# Side-chain replacements in a minibinder against a Colwellia polyketide cyclase/dehydrase

The site on this polyketide cyclase/dehydrase from Colwellia poses a problem of mixed chemistry. Aromatic and aliphatic side chains, spread over a helix and nearby strands and loops, lie beside a few polar and charged groups. A binder has to cover the hydrophobic surface without depriving those groups of water or another partner.

Target sequence: MIYLVRLMITIEVTQKVLAPAEQVNQVLLDHLQLGRFFNAKFKLIKIQNKGELIGGKGAIRQISIGKIVFEEEIISATNEHICYRIVGNWPVSDHQGDIQLTSFDVDNQTTQLDYVIKFNGPKWLPAFLLKFFVASDISKAMKKLAEHFADRHISVENIA

Starting design, a helical minibinder of 67 residues: SREARRKDLELQLAFFEVFLVLVNELQAEAIAALGSAEDERYLADEGDLKRFVLANIRRVKKELRDL

Modelled complex:
């Protein structure tokens, strides 16, 4: 018996954002507005479960990238962590996204994001190609998120 | 089955067409940055990826025609 070691695709992106973790988290859970950062269209299919953060656990968002349309469910959401998964096994399988939000400084005005995405791609699609495009999209989105708060941070500092 | 194969090829085409849009966007961004940053390695890698994506689109379209 020959074991084919199939490497799960793992993407890790780190980003610092000039805002408190709660504010960054609120923006990340604002599913309908995520197109500001990600190159995709977002629709909200189901809101969070009763008692959860707005946009948090139980929320289901639909994502459209060209002809590829799929749904993601927020599995858990706190002010420090968001976990989400693709509903089902299409377009990729064993998918999970995790965003850890850590306060970086003593005044709680800077957040480090540790964004990890894991999944198995379709067997006919080279893993390196899928990893490259997904990693590029996440990195760009995190840079846009950081820019969003950098502009806002400068504005807040100018208000005495 | 033939129908299952056709649906599989259509899914492959959808992926590669999305990737073509993405690689074109990356290439345009790299070209725009050349005047302010050194990204020639990045541009070469994107060219290789674009060639691979286009080859697969051509393959899948041919297989759909021959189906």
């Amino acid at each position: 018996m020959i074991y084919l070691v199939r490497l799960m695709i793992t993407i890790e992106v780190t980003q610092k954002v000039l805002a408190p973790a709660e504010q960054v988290n609120q923006v990340l859970l604002d599913h309908l507005q995520l197109g500001r950062f990600f190159n995709a269209k977002f629709k909200l299919i189901k809101i969070q479960n009763k008692g959860e953060l707005i946009g948090g656990k139980g929320a289901i968002r639909q994502i459209s990238i060209g002809k590829i349309v799929f749904e993601e469910e927020i599995i858990s959401a706190t002010n420090e962590h968001i976990c989400y998964r693709i509903v089902g096994n299409w377009p990729v399988s064993d998918h999970q996204g995790d965003i850890q939000l850590t306060s970086f400084d003593v005044d709680n005005q800077t957040t480090q994001l540790d964004y990890v995405i894991k999944f198995n791609g379709p067997k006919w699609l080279p893993a390196f190609l899928l990893k490259f495009f997904v990693a590029s999209d996440i990195s760009k989105a995190m840079k846009k998120l950081a820019e969003h708060f950098a502009d806002r941070h400068i504005s807040v500092e100018n208000i005495a | 089955s033939r129908e299952a194969r056709r649906k599989d090829l259509e899914l492959q085409l959808a992926f590669f067409e999305v990737f073509l849009v993405l690689v074109n966007e990356l290439q345009a961004e790299a070209i725009a940055a050349l005047g302010s940053a050194e990204d020639e390695r990045y541009l070469a890698d994107e060219g290789d990826l674009k060639r691979f994506v286009l080859a697969n689109i051509r393959r899948v379209k041919k297989e759909l025609r021959d189906l």

All structures and binding outcomes here are computed predictions, not measurements. Every replacement is made in the binder, and each variant is compared with the working design, the best one up to that point.

1. The F15→N + E29→L variant is predicted to underperform the starting design. On the binder's first helix, F15 lies against target I68, P91, P122, W124 and L125, while E29 forms a salt bridge with target K140. The variant cannot be placed reliably, so its contacts are unknown. A polar amide may suit the hydrophobic patch poorly, but the two effects are not separated. Neither replacement is kept.

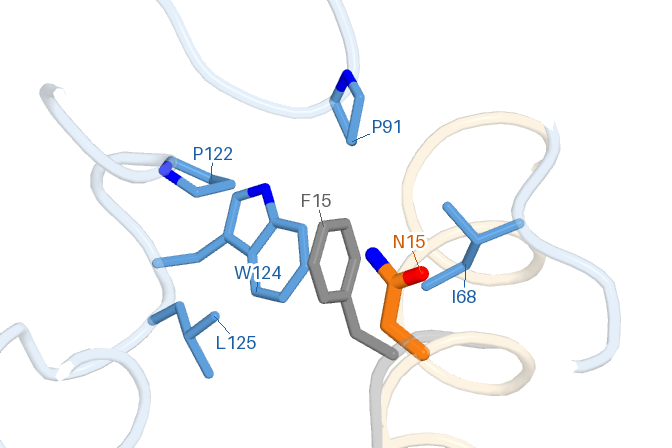
F15→N, with the variant laid onto the earlier design's pose, showing the old side chain in gray, the new one in orange and target I68, P91, P122, W124 and L125 in blue. In every panel, a dashed line is a polar contact in that particular model; the discussion ignores those that don't recur across predictions.

2. L22→K is a predicted improvement on the working design. Lysine retains the leucine's contact with target F133 and adds a salt bridge to target D137. A reasonable inference is that a side chain with a polar end suits this spot, beside a carboxylate, better than a purely hydrophobic one. K22 is carried forward.

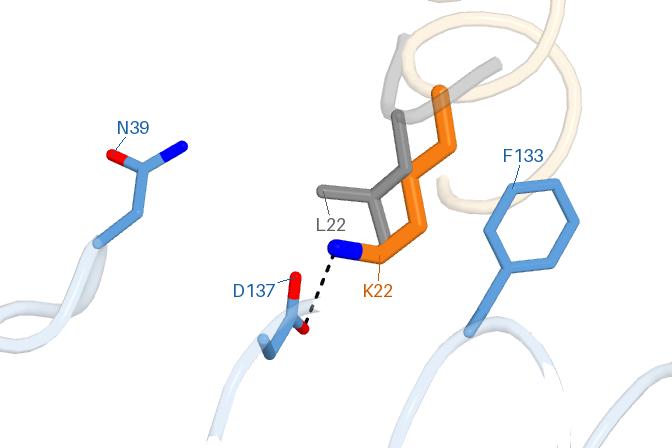
L22→K with target N39, F133 and D137.

3. Against the working design, F15→I + E29→W is predicted to leave binding about the same. Isoleucine still meets target I68 and W124 but not P91 or L125, and tryptophan gives up the salt bridge to target K140 without finding a lasting partner. Neither the ring at 15 nor that bridge appears essential, although opposing effects could cancel. The pair is not adopted.

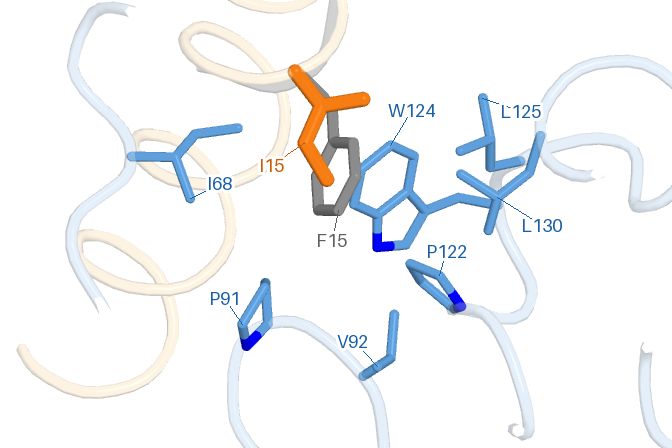
F15→I among target residues including I68, P91, W124 and L125.

4. Q12→F is predicted to preserve affinity for the target. Phenylalanine rests on target W124, as glutamine does, while binder F16 shifts from W124 to target P126 and L129. The added ring seems to redistribute packing without a net benefit, and Q12 stays.

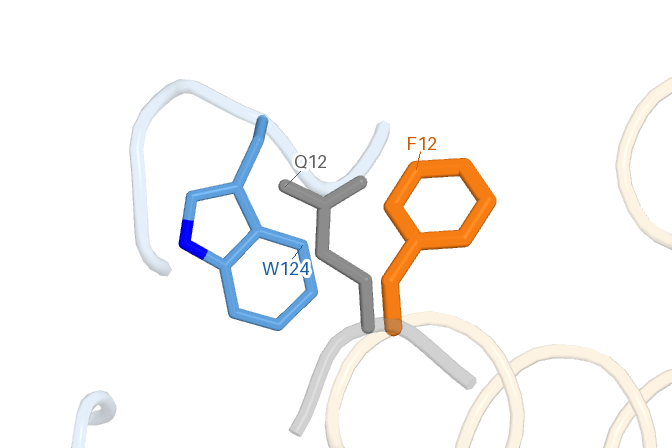
Q12→F beside target W124.

5. For V18→A, computed binding is worse than in the working design. Valine sits against the target's strand residues I65 and I68, whereas alanine only grazes I68. Removing two methyl groups probably leaves this hydrophobic contact underfilled. V18 is retained.

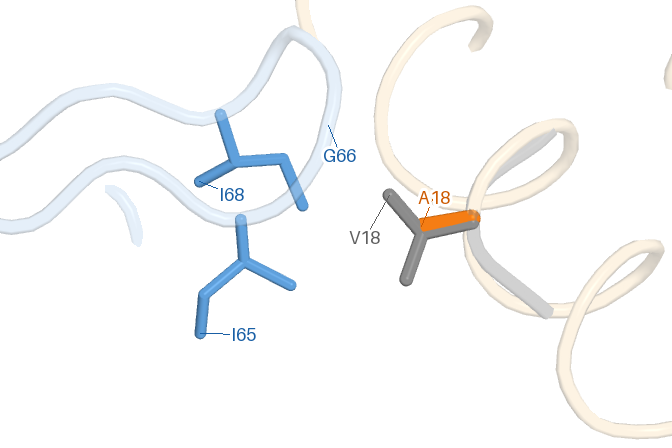
V18→A with target I65, G66 and I68.

6. The predicted consequence of F15→V + L49→I is strengthened binding. V15 keeps target I68 and W124 but releases P91 and L125. On the second helix, I49 adds target F132 to the contacts with L129 and F133. Elsewhere, binder L11 loses target W124, and binder E17 loses a salt bridge to target K67. Wider coverage of the target helix may outweigh these losses, but neither replacement can be credited alone. Both are carried forward.

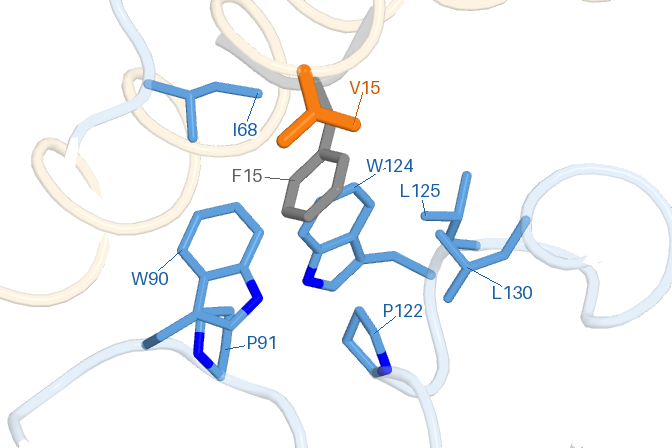
F15→V among target residues including I68, W90, P91, W124 and L125.

7. The L11→W variant's modelled binding parallels that of the working design. Leucine contacts only target W90, while tryptophan also reaches P91, P122 and W124. The contacts do not explain why this broader coverage brings no gain. The working design is unchanged.

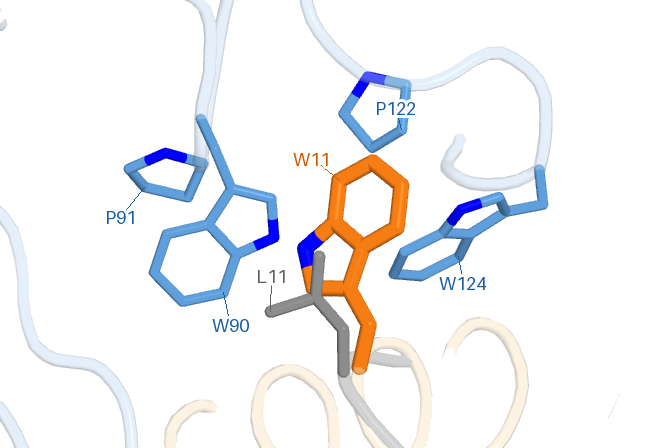
L11→W with target W90, P91, P122 and W124.

8. V18→F + F19→Y is a large predicted regression from the working design. Beforehand, V18 fits against target I65 and I68, and F19 against target L125, L129 and F133. The variant has no dependable bound arrangement. A ring at 18 may be too bulky, or the tyrosine hydroxyl may be costly to bury among hydrophobic residues, and the pair does not distinguish these possibilities. Both are discarded.

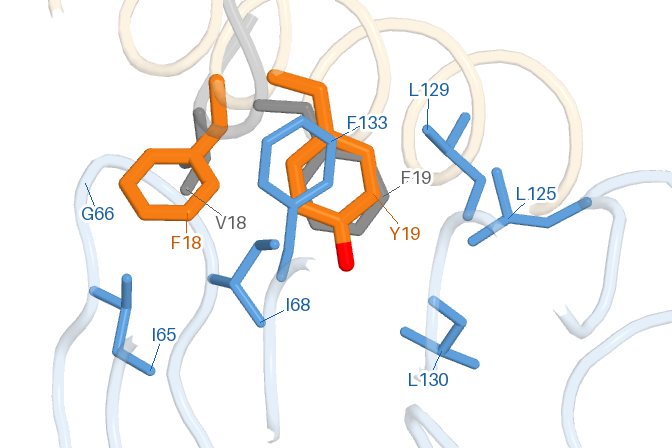
V18→F + F19→Y with target residues including I65, I68, L125, L129 and F133.

9. Against the working design, E46→V is predicted to give a far better binder. The glutamate, on the second helix, has no persistent target contact, and valine only brushes target F132. Further along that helix, however, V53 gains packing against target L129 and F133. The direct contact seems too slight for so large an effect, so removing a charge near the hydrophobic surface may instead let the helix settle more closely. V46 is carried forward.

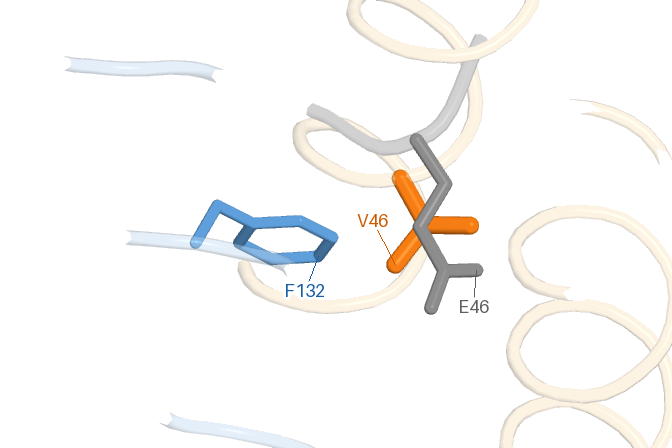
E46→V near target F132.

10. L11→Q + F52→A, compared with the working design, is predicted to enhance affinity. Glutamine maintains the contact with target W90, and alanine keeps target F128 and L129 while losing P126. The binder's first helix gains contacts: A14 with target K67, V15 with target L125 and F16 with target P126. Removing the large ring may make room for that helix, although the contribution of Q11 cannot be separated. Both enter the working design.

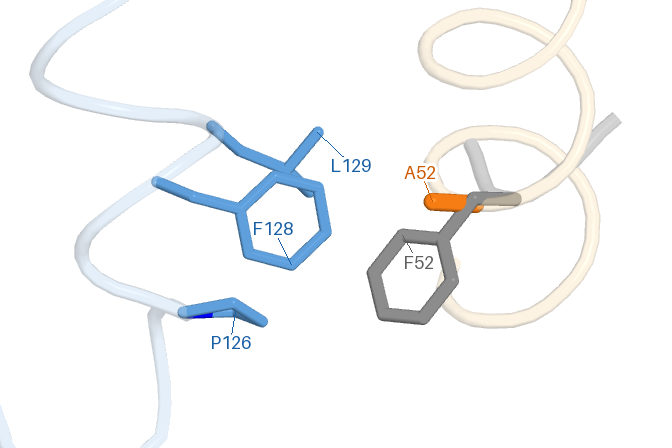
F52→A with target P126, F128 and L129.

11. For K22→M + V53→I, computed binding is worse than in the working design. Methionine stays on target F133 but cannot form the salt bridge to D137. Isoleucine meets the same target residues as valine, L129 and F133. The cost could come from a nonpolar group beside the carboxylate, from extra bulk at 53, or from both. Neither is kept.

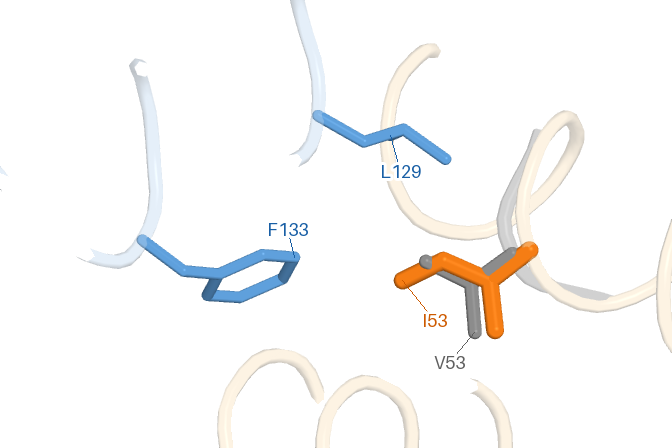
V53→I with target L129 and F133.

12. The expected consequence of Q12→S + V18→A is weakened binding. Serine still contacts target W124, but alanine only skims target I65 and I68, where valine packs against both. Because V18→A alone is also unfavorable in variant 5, it is the likelier cause. Q12 and V18 remain.

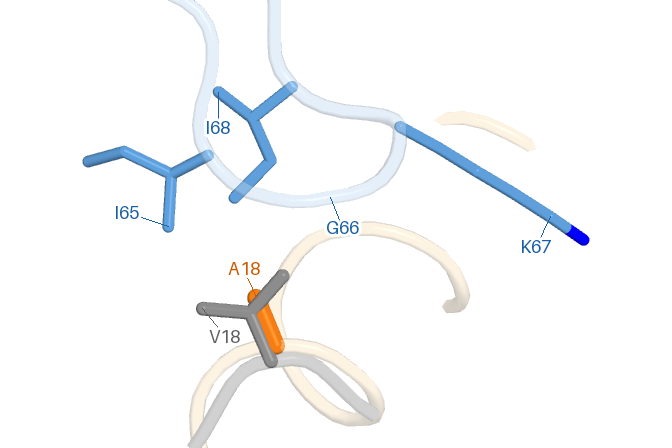
V18→A with target I65, G66, K67 and I68.

13. The L26→Y variant is predicted to perform on a par with the working design. Leucine contacts target F132 alone, whereas tyrosine extends to F133, S136 and K140 and forms a hydrogen bond with D137. Meanwhile, binder F19 loses target L129. That loss, or the cost of removing water from the polar groups, may offset the new interactions. L26 stays.

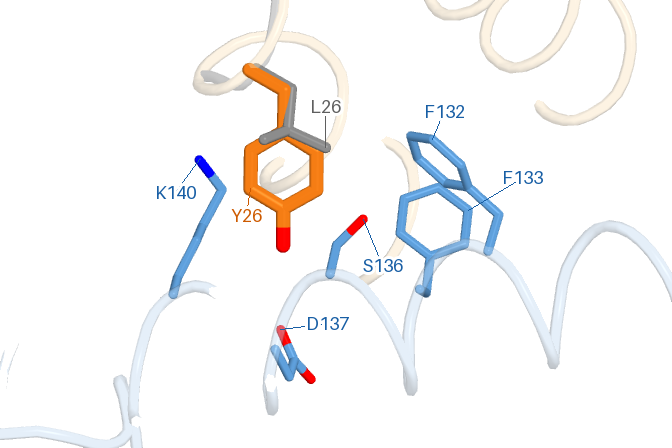
L26→Y with target F132, F133, S136, D137 and K140.

14. Y42→F brings essentially no predicted change from the working design. Either ring makes only glancing contact with target F132, which suggests that the hydroxyl matters little at this edge of the interface. The replacement is not adopted.

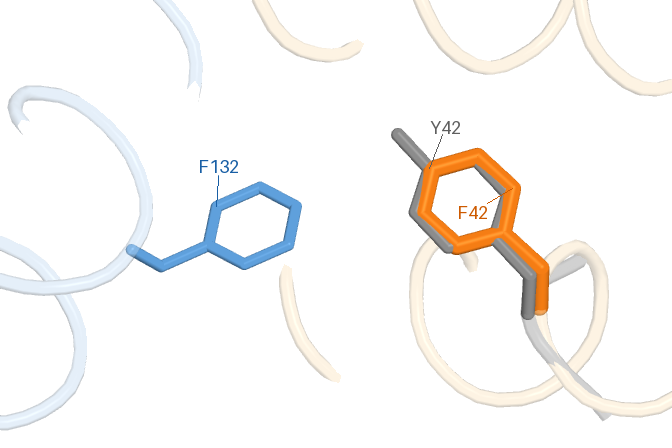
Y42→F near target F132.

15. Against the working design, V53→I + N56→D is predicted to give a poorer binder. I53 retains target L129 and F133, and D56 keeps faint contacts with target P126 and L129 but no longer reaches W124. Binder I49 and A52 both lose target F128, and A52 also loses L129. Added bulk or a new charge may displace the second helix. V53→I is shared with variant 11, which makes it suspect, but neither variant isolates it. The pair is dropped.

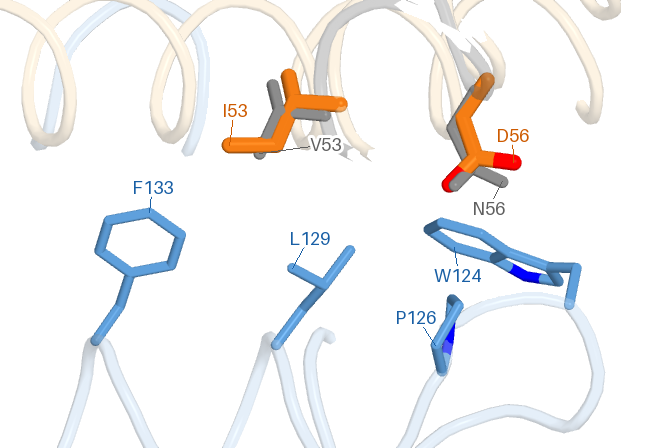
V53→I + N56→D with target W124, P126, L129 and F133.

16. Y42→V is predicted to preserve the working design's affinity. The tyrosine's marginal contact with target F132 disappears, and valine makes no stable contact in its place. The ring itself therefore seems dispensable, but with nothing gained, Y42 remains.

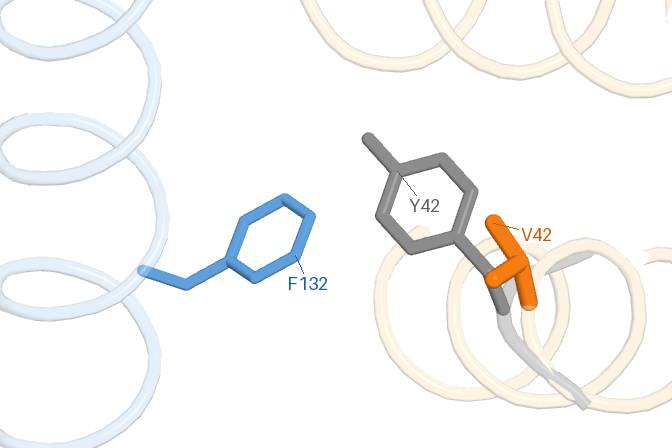
Y42→V with target F132.

17. For K22→N, computed binding is about equivalent to that of the working design. Asparagine keeps the contact with target F133 and lacks the salt bridge to D137. Read with variants 2 and 11, this suggests that polarity at position 22 matters more than the ion pair itself. K22 is retained.

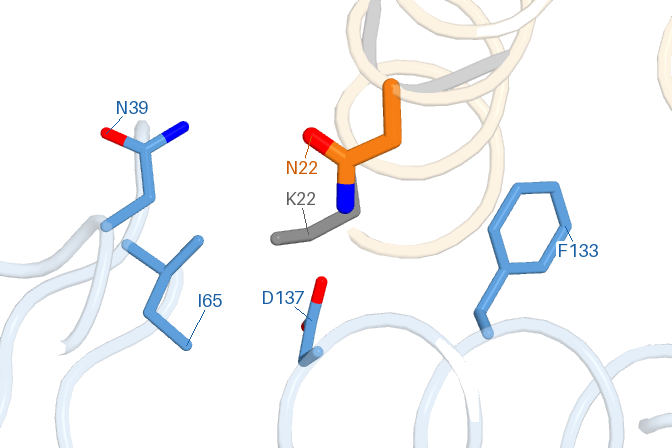
K22→N with target N39, I65, F133 and D137.

18. The predicted consequence of Q12→R is preserved binding. Arginine lies against target W124, as glutamine, phenylalanine and serine do, so this contact appears to require no particular side-chain chemistry. Q12 stays.

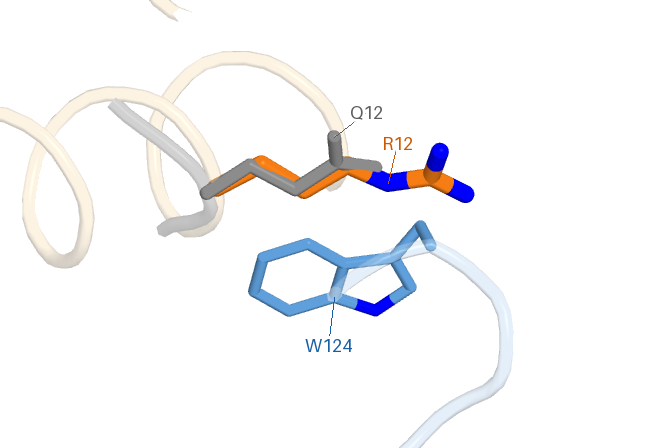
Q12→R beside target W124.

19. The D8→N + Y42→N variant's modelled binding roughly matches that of the working design. Position 8 just reaches target W124 with or without its charge, and N42 gives up the light contact with target F132. Both positions appear peripheral, and neither replacement is kept.

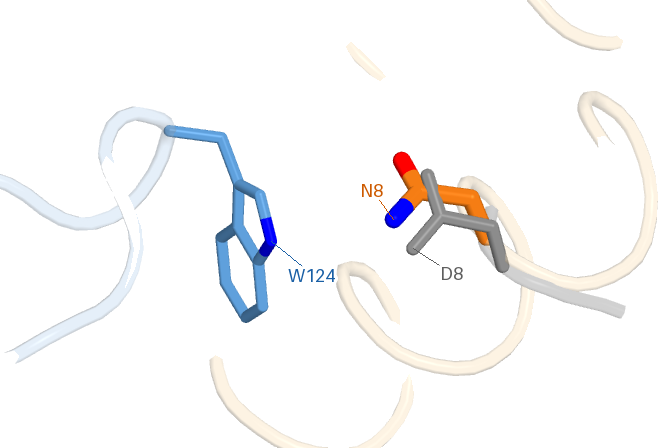
D8→N near target W124.

The best design overall is variant 10, which carries L11→Q + F15→V + L22→K + E46→V + L49→I + F52→A. It is predicted to bind far better than the starting design, and its interface is modelled with confidence.

Final sequence: SREARRKDLEQQLAVFEVFLVKVNELQAEAIAALGSAEDERYLADVGDIKRAVLANIRRVKKELRDL

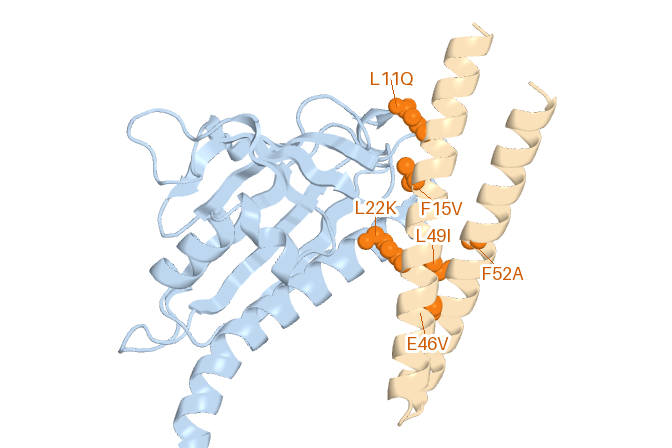
The whole final complex, with the target in pale blue, the binder in pale orange and the side chains that differ from the start as orange spheres.

For this target, the predictions favor a hydrophobic face built from both binder helices, with mostly compact side chains. On the first helix, V15 and F16 cover the target loop around W124 and L125, V18 meets target I65 and I68, and F19, V23 and L26 cover the target helix from L129 to F133. Valine is preferred to alanine at 18, while position 15 needs no ring to keep its main hydrophobic contacts. Position 22, beside target D137, favors a polar residue such as lysine or asparagine. Binder E29 pairs with target K140, although that bridge may be dispensable.

On the second helix, the predictions favor I49, A52 and V53 against the patch formed by target F128, L129, F132 and F133, with the caveat that I49 and A52 each arrive alongside another replacement. Valine in place of glutamate at 46 gives the largest predicted gain from a single replacement. Binder positions 8, 12 and 42 appear tolerant, and larger aromatics at 11 or 26 add contacts without a computed benefit.

The clearest choices to avoid are alanine at 18, leucine at 22 and glutamate at 46. On the evidence of paired replacements only, the predictions also disfavor F15→N + E29→L, V53→I with either K22→M or N56→D, and above all V18→F + F19→Y.